The target is the immunity protein Imm1 from Actinoplanes, and the binder is a 63-residue minibinder.

Target sequence: MSAHEIYDLVDGIALVIAGWDPGHGSYYVHIYEDGDAWPCPSIELGDDATPITEPEWVLDILDGYATAPEGFVETLRADAEKEGVSDMQAMLAVAQPLSAAYQLSETEVPF

Starting binder, the first reference: HLLELLRAQDRMNETTMNNLLRLMDEAEGAGDEVAYQMHTRAYKRTRVVARVTRKRIARALAQ

Structure prediction before any mutation:
């Protein structure tokens, strides 16, 4: 699992962390606003309900909250290539026809 | 095909945000602070998803 703290924050934003999570096979973004207490971010994306499968979407999510460093998309893509998906997640994706039929699209919302 | 899916998602995002705003109003009127905070967090999250969906639509139209 990679974790990158973004330091160039919009006023009112206290902490932003983004990276690749092999346990979910997804990028992730956590955004803490002023007044949020660790580990409870105001915005938490990149789980089974809101998978992030393209690193460019991380930049789209950060827009309005933080400015990612130069080359961040390439950094995130390299993280995902290096770490891959956990063995358990890969087995679940292959072994379950219902899981494949239930696969989340990047446009699905949990409601 | 992708554009059709993205446009459907955009409409669902809009409906979801409107429903959450209504649920927030109902929770506030009932004095249900736990429900209010839960719906507020869901609304903030959905608003970000909606913005990403619209950017993806724009990119699909530019191709």
């Amino acid at each position: 699992m990679s974790a990158h703290e973004i330091y160039d924050l919009v006023d009112g934003i206290a902490l932003v962390i983004a990276g690749w999570d092999p346990g979910h096979g997804s990028y992730y973004v956590h955004i803490y606003e002023d007044g949020d207490a660790w580990p409870c971010p105001s915005i938490e994306l990149g789980d089974d309900a809101t998978p992030i499968t393209e690193p460019e979407w991380v930049l789209d999510i950060l827009d309005g909250y933080a400015t990612a460093p130069e080359g961040f998309v390439e950094t995130l893509r390299a993280d995902a290539e290096k770490e891959g998906v956990s063995d358990m997640q890969a087995m679940l994706a292959v072994a379950q026809p219902l899981s494949a039929a239930y696969q989340l699209s990047e446009t699905e919302v949990p409601f | 095909h992708l554009l059709e899916l993205l446009r459907a998602q955009d409409r669902m995002n809009e409906t979801t945000m409107n429903n959450l705003l209504r649920l927030m109003d109902e929770a506030e009127g009932a004095g249900d602070e736990v429900a209010y905070q839960m719906h507020t967090r869901a609304y903030k999250r959905t608003r970000v998803v909606a913005r990403v969906t619209r950017k993806r639509i724009a990119r699909a139209l530019a191709q």

No binder described here has been made or tested: the structures are models, and the effects on binding are predictions.

## Positions 5 and 45

The first mutant carries two edits, L to V at position 5 in the binder's first helix and R to Y at position 45 in its second. It ranks far worse than the reference, which stays in place. In the reference, R45 packs on the target's L45, forms a salt bridge with D47 and hydrogen-bonds to T50, while L5 has no steady contact. The mutant has no reliable modelled pose, so its new contacts are unknown. Tyrosine carries no positive charge to pair with D47, which may account for part of the loss, though the edits were not separated.

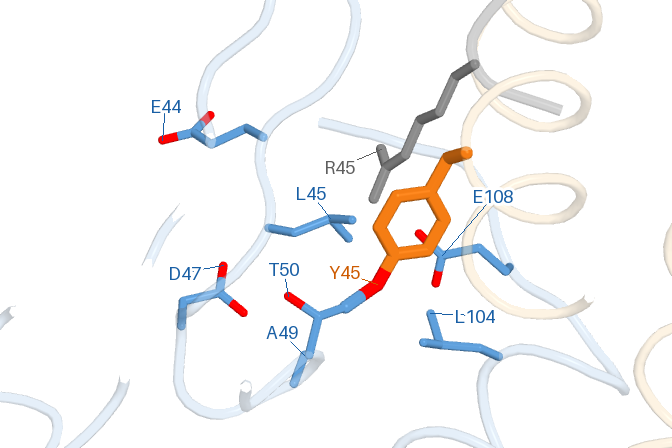
Close-up of R to Y at position 45, with the old side chain in gray, the new one in orange and target residues including L45, D47 and T50 in blue. These views use one predicted model apiece and draw its polar contacts as dashes; the discussion ignores those that don't recur across predictions.

## Positions 16 and 44

This mutant combines T to I at position 16, in helix 1, with K to R at position 44, in helix 2. The modelled interaction gets weaker, and the edits are dropped. K44 forms a salt bridge with the target's E33; T16 touches nothing steadily. Arginine keeps the positive charge, so charge alone doesn't explain the result. With no trustworthy pose for the pair, the cause stays open.

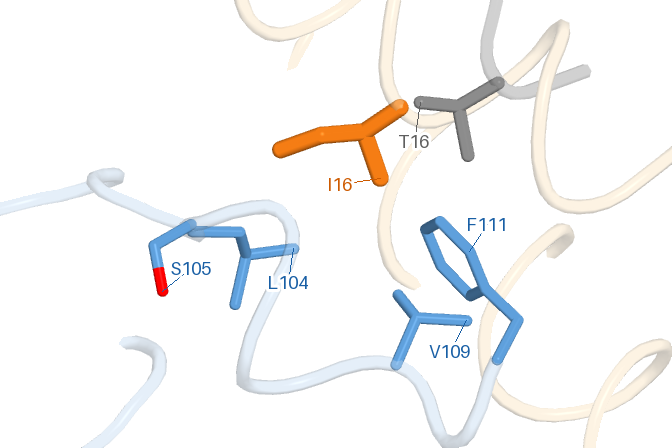
Close-up of T to I at position 16, with the target's L104, S105, V109 and F111.

## Position 56

Here a single edit, R to K at position 56 in helix 2, is tried. It is predicted to be damaging, and the reference keeps its arginine. R56 packs on the target's W57. The lysine's own contacts can't be read with confidence, but a likely reason is that arginine's flat, charged end group suits an aromatic ring better than lysine's ammonium does.

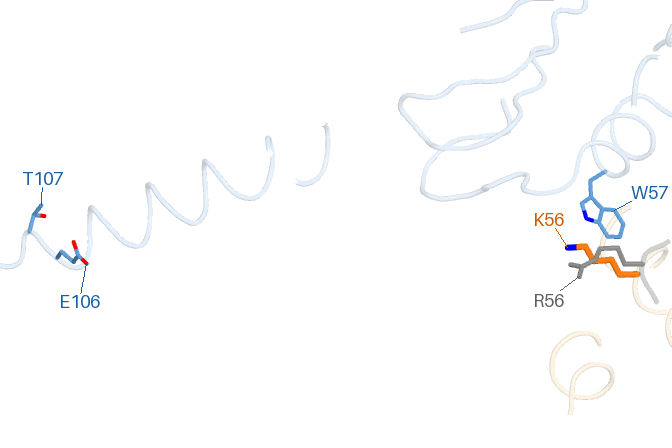
Close-up of R to K at position 56, with the target's W57, E106 and T107.

## Positions 52 and 56

Two neighbors on helix 2 change together: V to R at position 52 and R to V at position 56. Predicted affinity falls sharply, and neither edit is kept. V52 packs on the target's W57, D60 and I61, and R56 on W57. The mutant's pose is too uncertain to show what replaces these contacts. One plausible problem is the long, charged arginine at 52, where a small hydrophobic side chain had been packed, but the pair can't be divided.

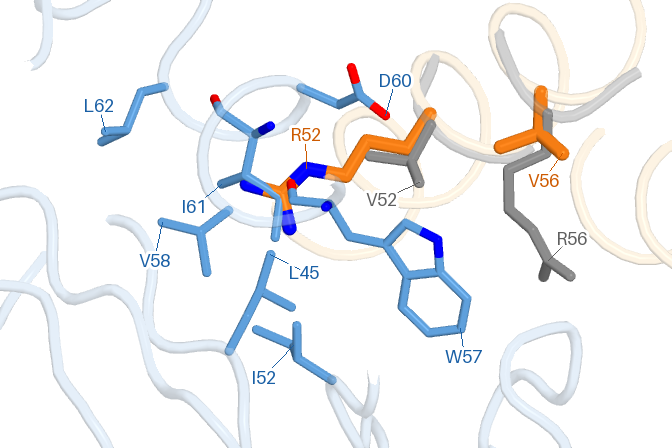
Close-up of V to R at position 52 and R to V at position 56, laid onto the earlier design's pose, with target residues including W57, D60 and I61.

## Positions 42 and 59

The next mutant has A to Y at position 42 and R to K at position 59, both in helix 2. It ranks worse, so the reference is unchanged. A42 has no steady contact with the target, whereas R59 forms a salt bridge with D60. Lysine could in principle keep that pairing, since it is also positive. The model gives no dependable view of either new side chain, and the contacts don't say which edit hurts.

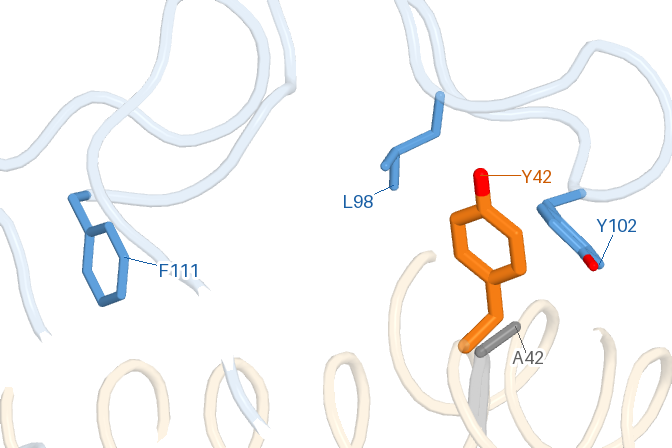
Close-up of A to Y at position 42, with the target's L98, Y102 and F111.

## Position 52

V to I at position 52 is tested alone. Small as it is, the edit is predicted to be severely damaging, and valine remains. V52 sits against the target's W57, D60 and I61. Isoleucine is just as hydrophobic but one carbon larger, so the likeliest reading is that space here is tight. That is an inference, because the mutant's pose is not clear enough to show a clash.

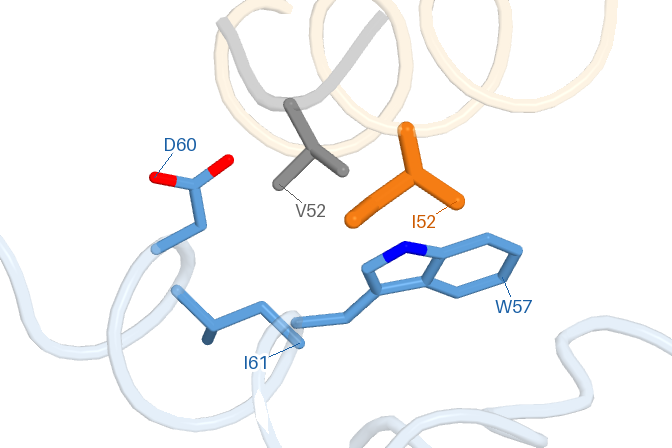
Close-up of V to I at position 52, with the target's W57, D60 and I61.

## Positions 12 and 45

This mutant pairs M to E at position 12, in helix 1, with R to K at position 45, in helix 2. It ranks better and becomes the new reference. Residue 12 has no steady target contact before or after. At 45, lysine keeps the salt bridge with the target's D47 and the packing on L45; it also packs on T50 and hydrogen-bonds to the backbone of E44, while arginine's hydrogen bond to T50 goes. Keeping the positive charge near D47 probably matters, but the gain belongs to the pair.

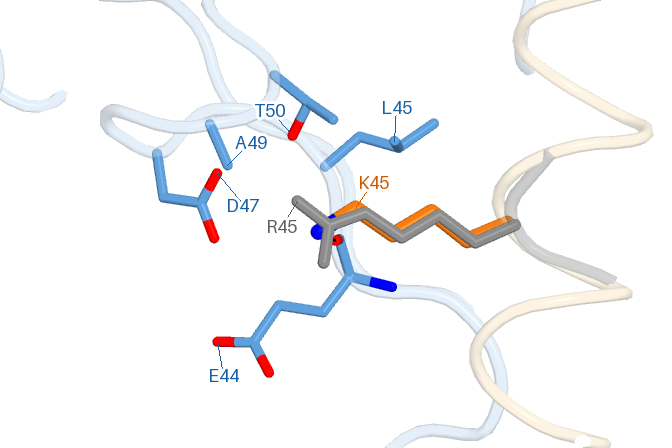
Close-up of R to K at position 45, with target residues including E44, L45, D47 and T50.

## Position 51

The edit is R to Q at position 51, in helix 2. The modelled interaction gets much stronger, and glutamine is carried forward. R51 hydrogen-bonds to the backbone of the target's I61 and D63; Q51 does the same with D60 and D63. Elsewhere, K44 now packs on I43 and V52 on W57. Since both side chains bond to the backbone, hydrogen bonding alone doesn't explain so large a gain. The added packing may contribute.

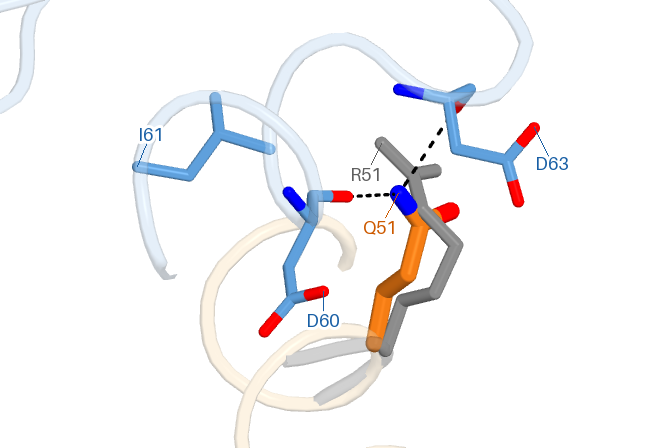
Close-up of R to Q at position 51, with the old binder laid onto the new pose and the target's D60, I61 and D63.

## Positions 48 and 49

Two adjacent valines in helix 2 are replaced, V to M at position 48 and V to Y at position 49. The mutant ranks far worse, leaving the reference as it was. V48 packs among the target's I43, L45, I61 and Y65; V49 makes only slight contact with L45 and T50. Both replacements are larger, and crowding is a reasonable suspicion, but the model settles on no pose that would confirm it or assign the blame.

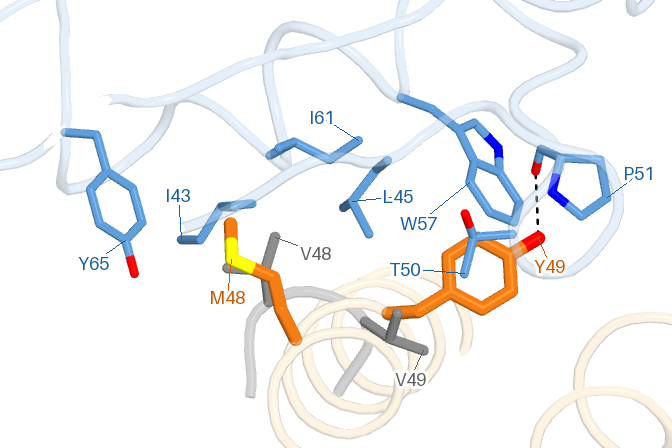
Close-up of V to M at position 48 and V to Y at position 49, with target residues including I43, L45, I61 and Y65.

## Positions 55 and 56

K to R at position 55 is joined by R to K at position 56, so two basic residues of helix 2 trade places. Predicted affinity drops a long way, and the swap is rejected. K55 packs on the target's D60 and D63 and forms a salt bridge with D63, while R56 packs on W57. Total charge is unchanged, which suggests that the shape of each basic side chain matters. The new arrangement has no reliable pose.

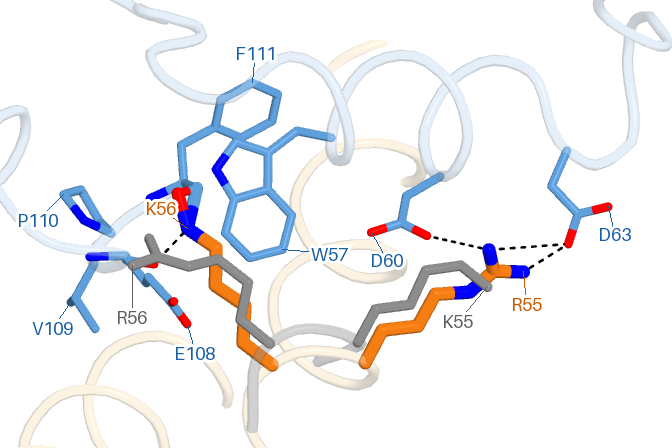
Close-up of K to R at position 55 and R to K at position 56, with target residues including W57, D60 and D63.

## Positions 25 and 58

This mutant adds two arginines, D to R at position 25 in helix 1 and A to R at position 58 in helix 2. It is predicted to be strongly damaging and is not adopted. Neither position touches the target steadily, before or after. V52 loses its packing on the target's W57, while K55 gains a hydrogen bond to the backbone of D60. These modest changes don't account for the size of the fall.

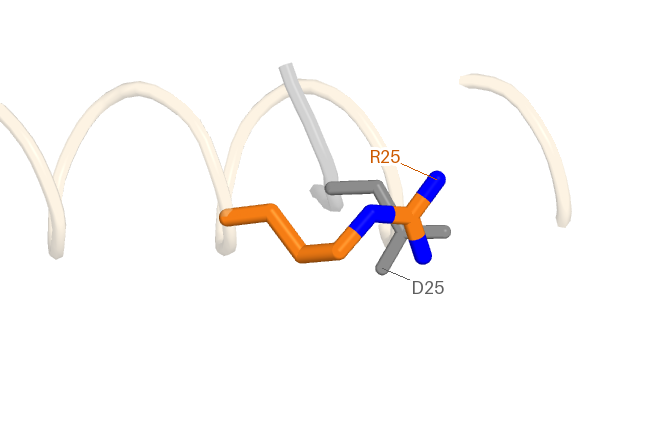
Close-up of D to R at position 25, where no target residue is near enough to be drawn.

## Position 61

L to A at position 61, near the end of helix 2, is tried by itself. It is predicted to be tolerated, ranking about level with the reference, which is kept. Neither side chain has a steady target contact. The modelled pose shifts somewhat, but nothing in the contacts points to a gain or a loss.

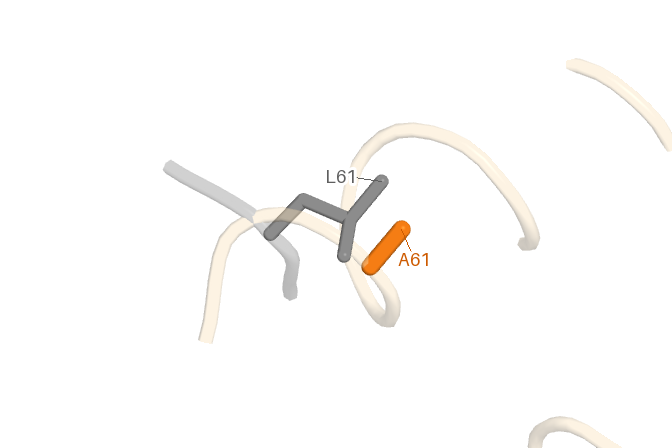
Close-up of L to A at position 61, with no target residue near enough to be drawn.

## Positions 9 and 59

The edits are Q to W at position 9, in helix 1, and R to I at position 59, in helix 2. The mutant ranks far worse, and both are discarded. Q9 makes no steady contact, but R59 forms a salt bridge with the target's D60. Isoleucine has no charge to offer that aspartate, a probable part of the loss. Tryptophan's share can't be judged, as the pose is unreliable.

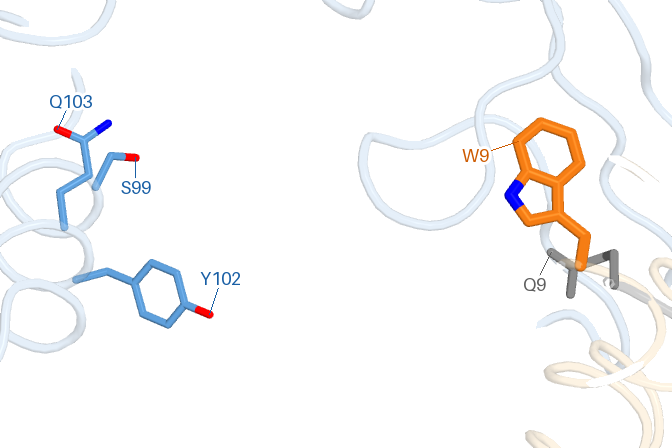
Close-up of Q to W at position 9, with the target's S99, Y102 and Q103.

## Positions 42 and 45

A to F at position 42 comes with K to S at position 45, both in helix 2. The modelled interaction gets weaker, and the reference stands. F42 finds no steady contact. S45 still packs on the target's L45 and hydrogen-bonds to the backbone of E44, but the salt bridge with D47 and the packing on T50 disappear. The pose also shifts, and Q51 loses its hydrogen bonds to the backbone of D60 and D63. Serine's lack of charge probably contributes, though F42 may too.

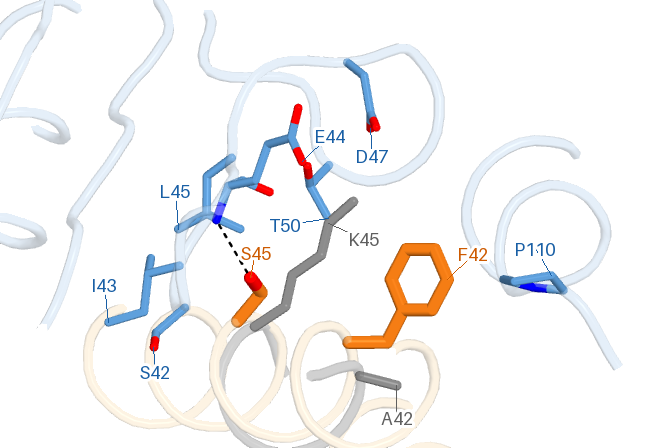
Close-up of K to S at position 45 and A to F at position 42, with target residues including E44, L45, D47 and T50.

## Position 51 again

Q to M at position 51 is a single edit. Predicted affinity falls sharply, so glutamine stays. M51 packs on the target's I61 but gives up the hydrogen bonds to the backbone of D60 and D63. V52 also loses its packing on W57. The natural inference is that methionine, whose side chain is a poor hydrogen-bonding partner, leaves those polar backbone groups unsatisfied.

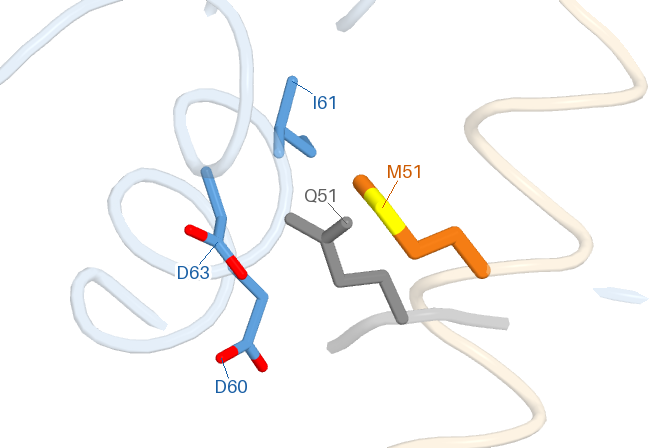
Close-up of Q to M at position 51, with the target's D60, I61 and D63.

## Positions 9 and 16

Two helix 1 residues become basic: Q to K at position 9 and T to R at position 16. The pair is predicted to be advantageous and forms the new reference. K9 packs on the target's V109 and F111, where Q9 had no steady contact; R16 still has none. L5 also gains packing on V109, and the backbone of T53 hydrogen-bonds with that of F111. Lysine's long hydrocarbon chain can pack on hydrophobic residues, which may help, but R16 was not tested apart.

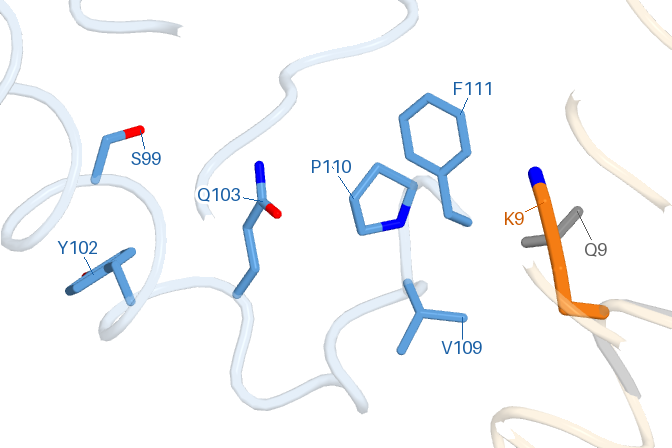
Close-up of Q to K at position 9, with target residues including V109, P110 and F111.

## Positions 48 and 59

This mutant has V to W at position 48 and R to Y at position 59, both in helix 2. It ranks far worse, and the reference is retained. V48 packs on the target's I43, L45, I61 and Y65, and R59 pairs with D60. Tryptophan is much bulkier than valine, and tyrosine lacks arginine's positive charge; either could be at fault. No dependable pose separates them.

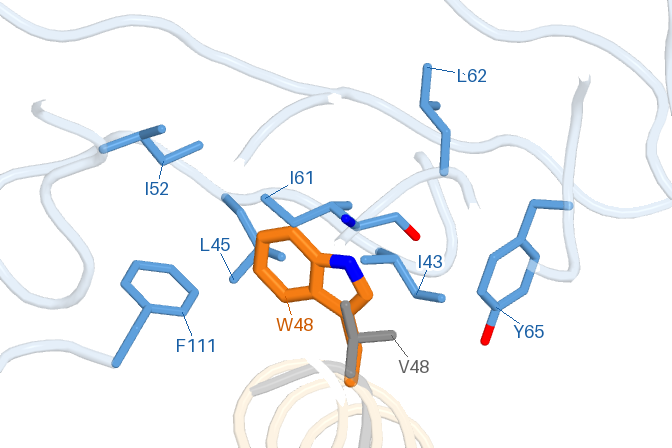
Close-up of V to W at position 48, laid onto the earlier design's pose, with target residues including I43, L45, I61 and Y65.

## The best design and what this target wants

The best design is the mutant with K9 and R16, which also carries E12, K45 and Q51. It is predicted to bind far better than the starting binder.

Final sequence: HLLELLRAKDRENETRMNNLLRLMDEAEGAGDEVAYQMHTRAYKKTRVVAQVTRKRIARALAQ

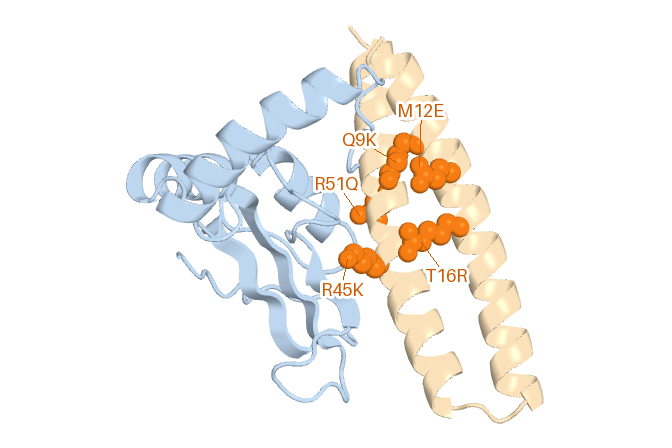
The whole final complex, with the target in pale blue, the binder in pale orange and the side chains that differ from the start as orange spheres.

The predictions favor a second helix that carries most of the interface, with small hydrophobic side chains at its center. Valine at 52 faces the target's W57, D60 and I61, and even isoleucine alone ranks far worse. Valine at 48 sits among I43, L45, I61 and Y65; larger residues there appear only in losing pairs.

Around these valines, the target's acidic residues favor basic partners: K44 for E33, K45 for D47, K55 for D63 and R59 for D60. Lysine and arginine are not freely interchangeable. At 56, arginine against W57 outranks lysine in a direct test. The evidence at 44, 55 and 59 is less certain, because every edit there came with another.

Position 51 wants a neutral, polar side chain that can hydrogen-bond to the backbone of D60 and D63. Glutamine ranks far above both arginine and methionine, each compared singly. In helix 1, lysine at 9 looks useful beside V109 and F111, though its gain is shared with R16.

The predictions advise against enlarging V52, placing a hydrophobic residue at 51 or removing the positive charge at 45, with the last less certain because its tests were paired. Positions without target contact are not automatically free: L61 tolerates alanine, but the arginines at 25 and 58 together rank far worse for reasons the contacts don't reveal.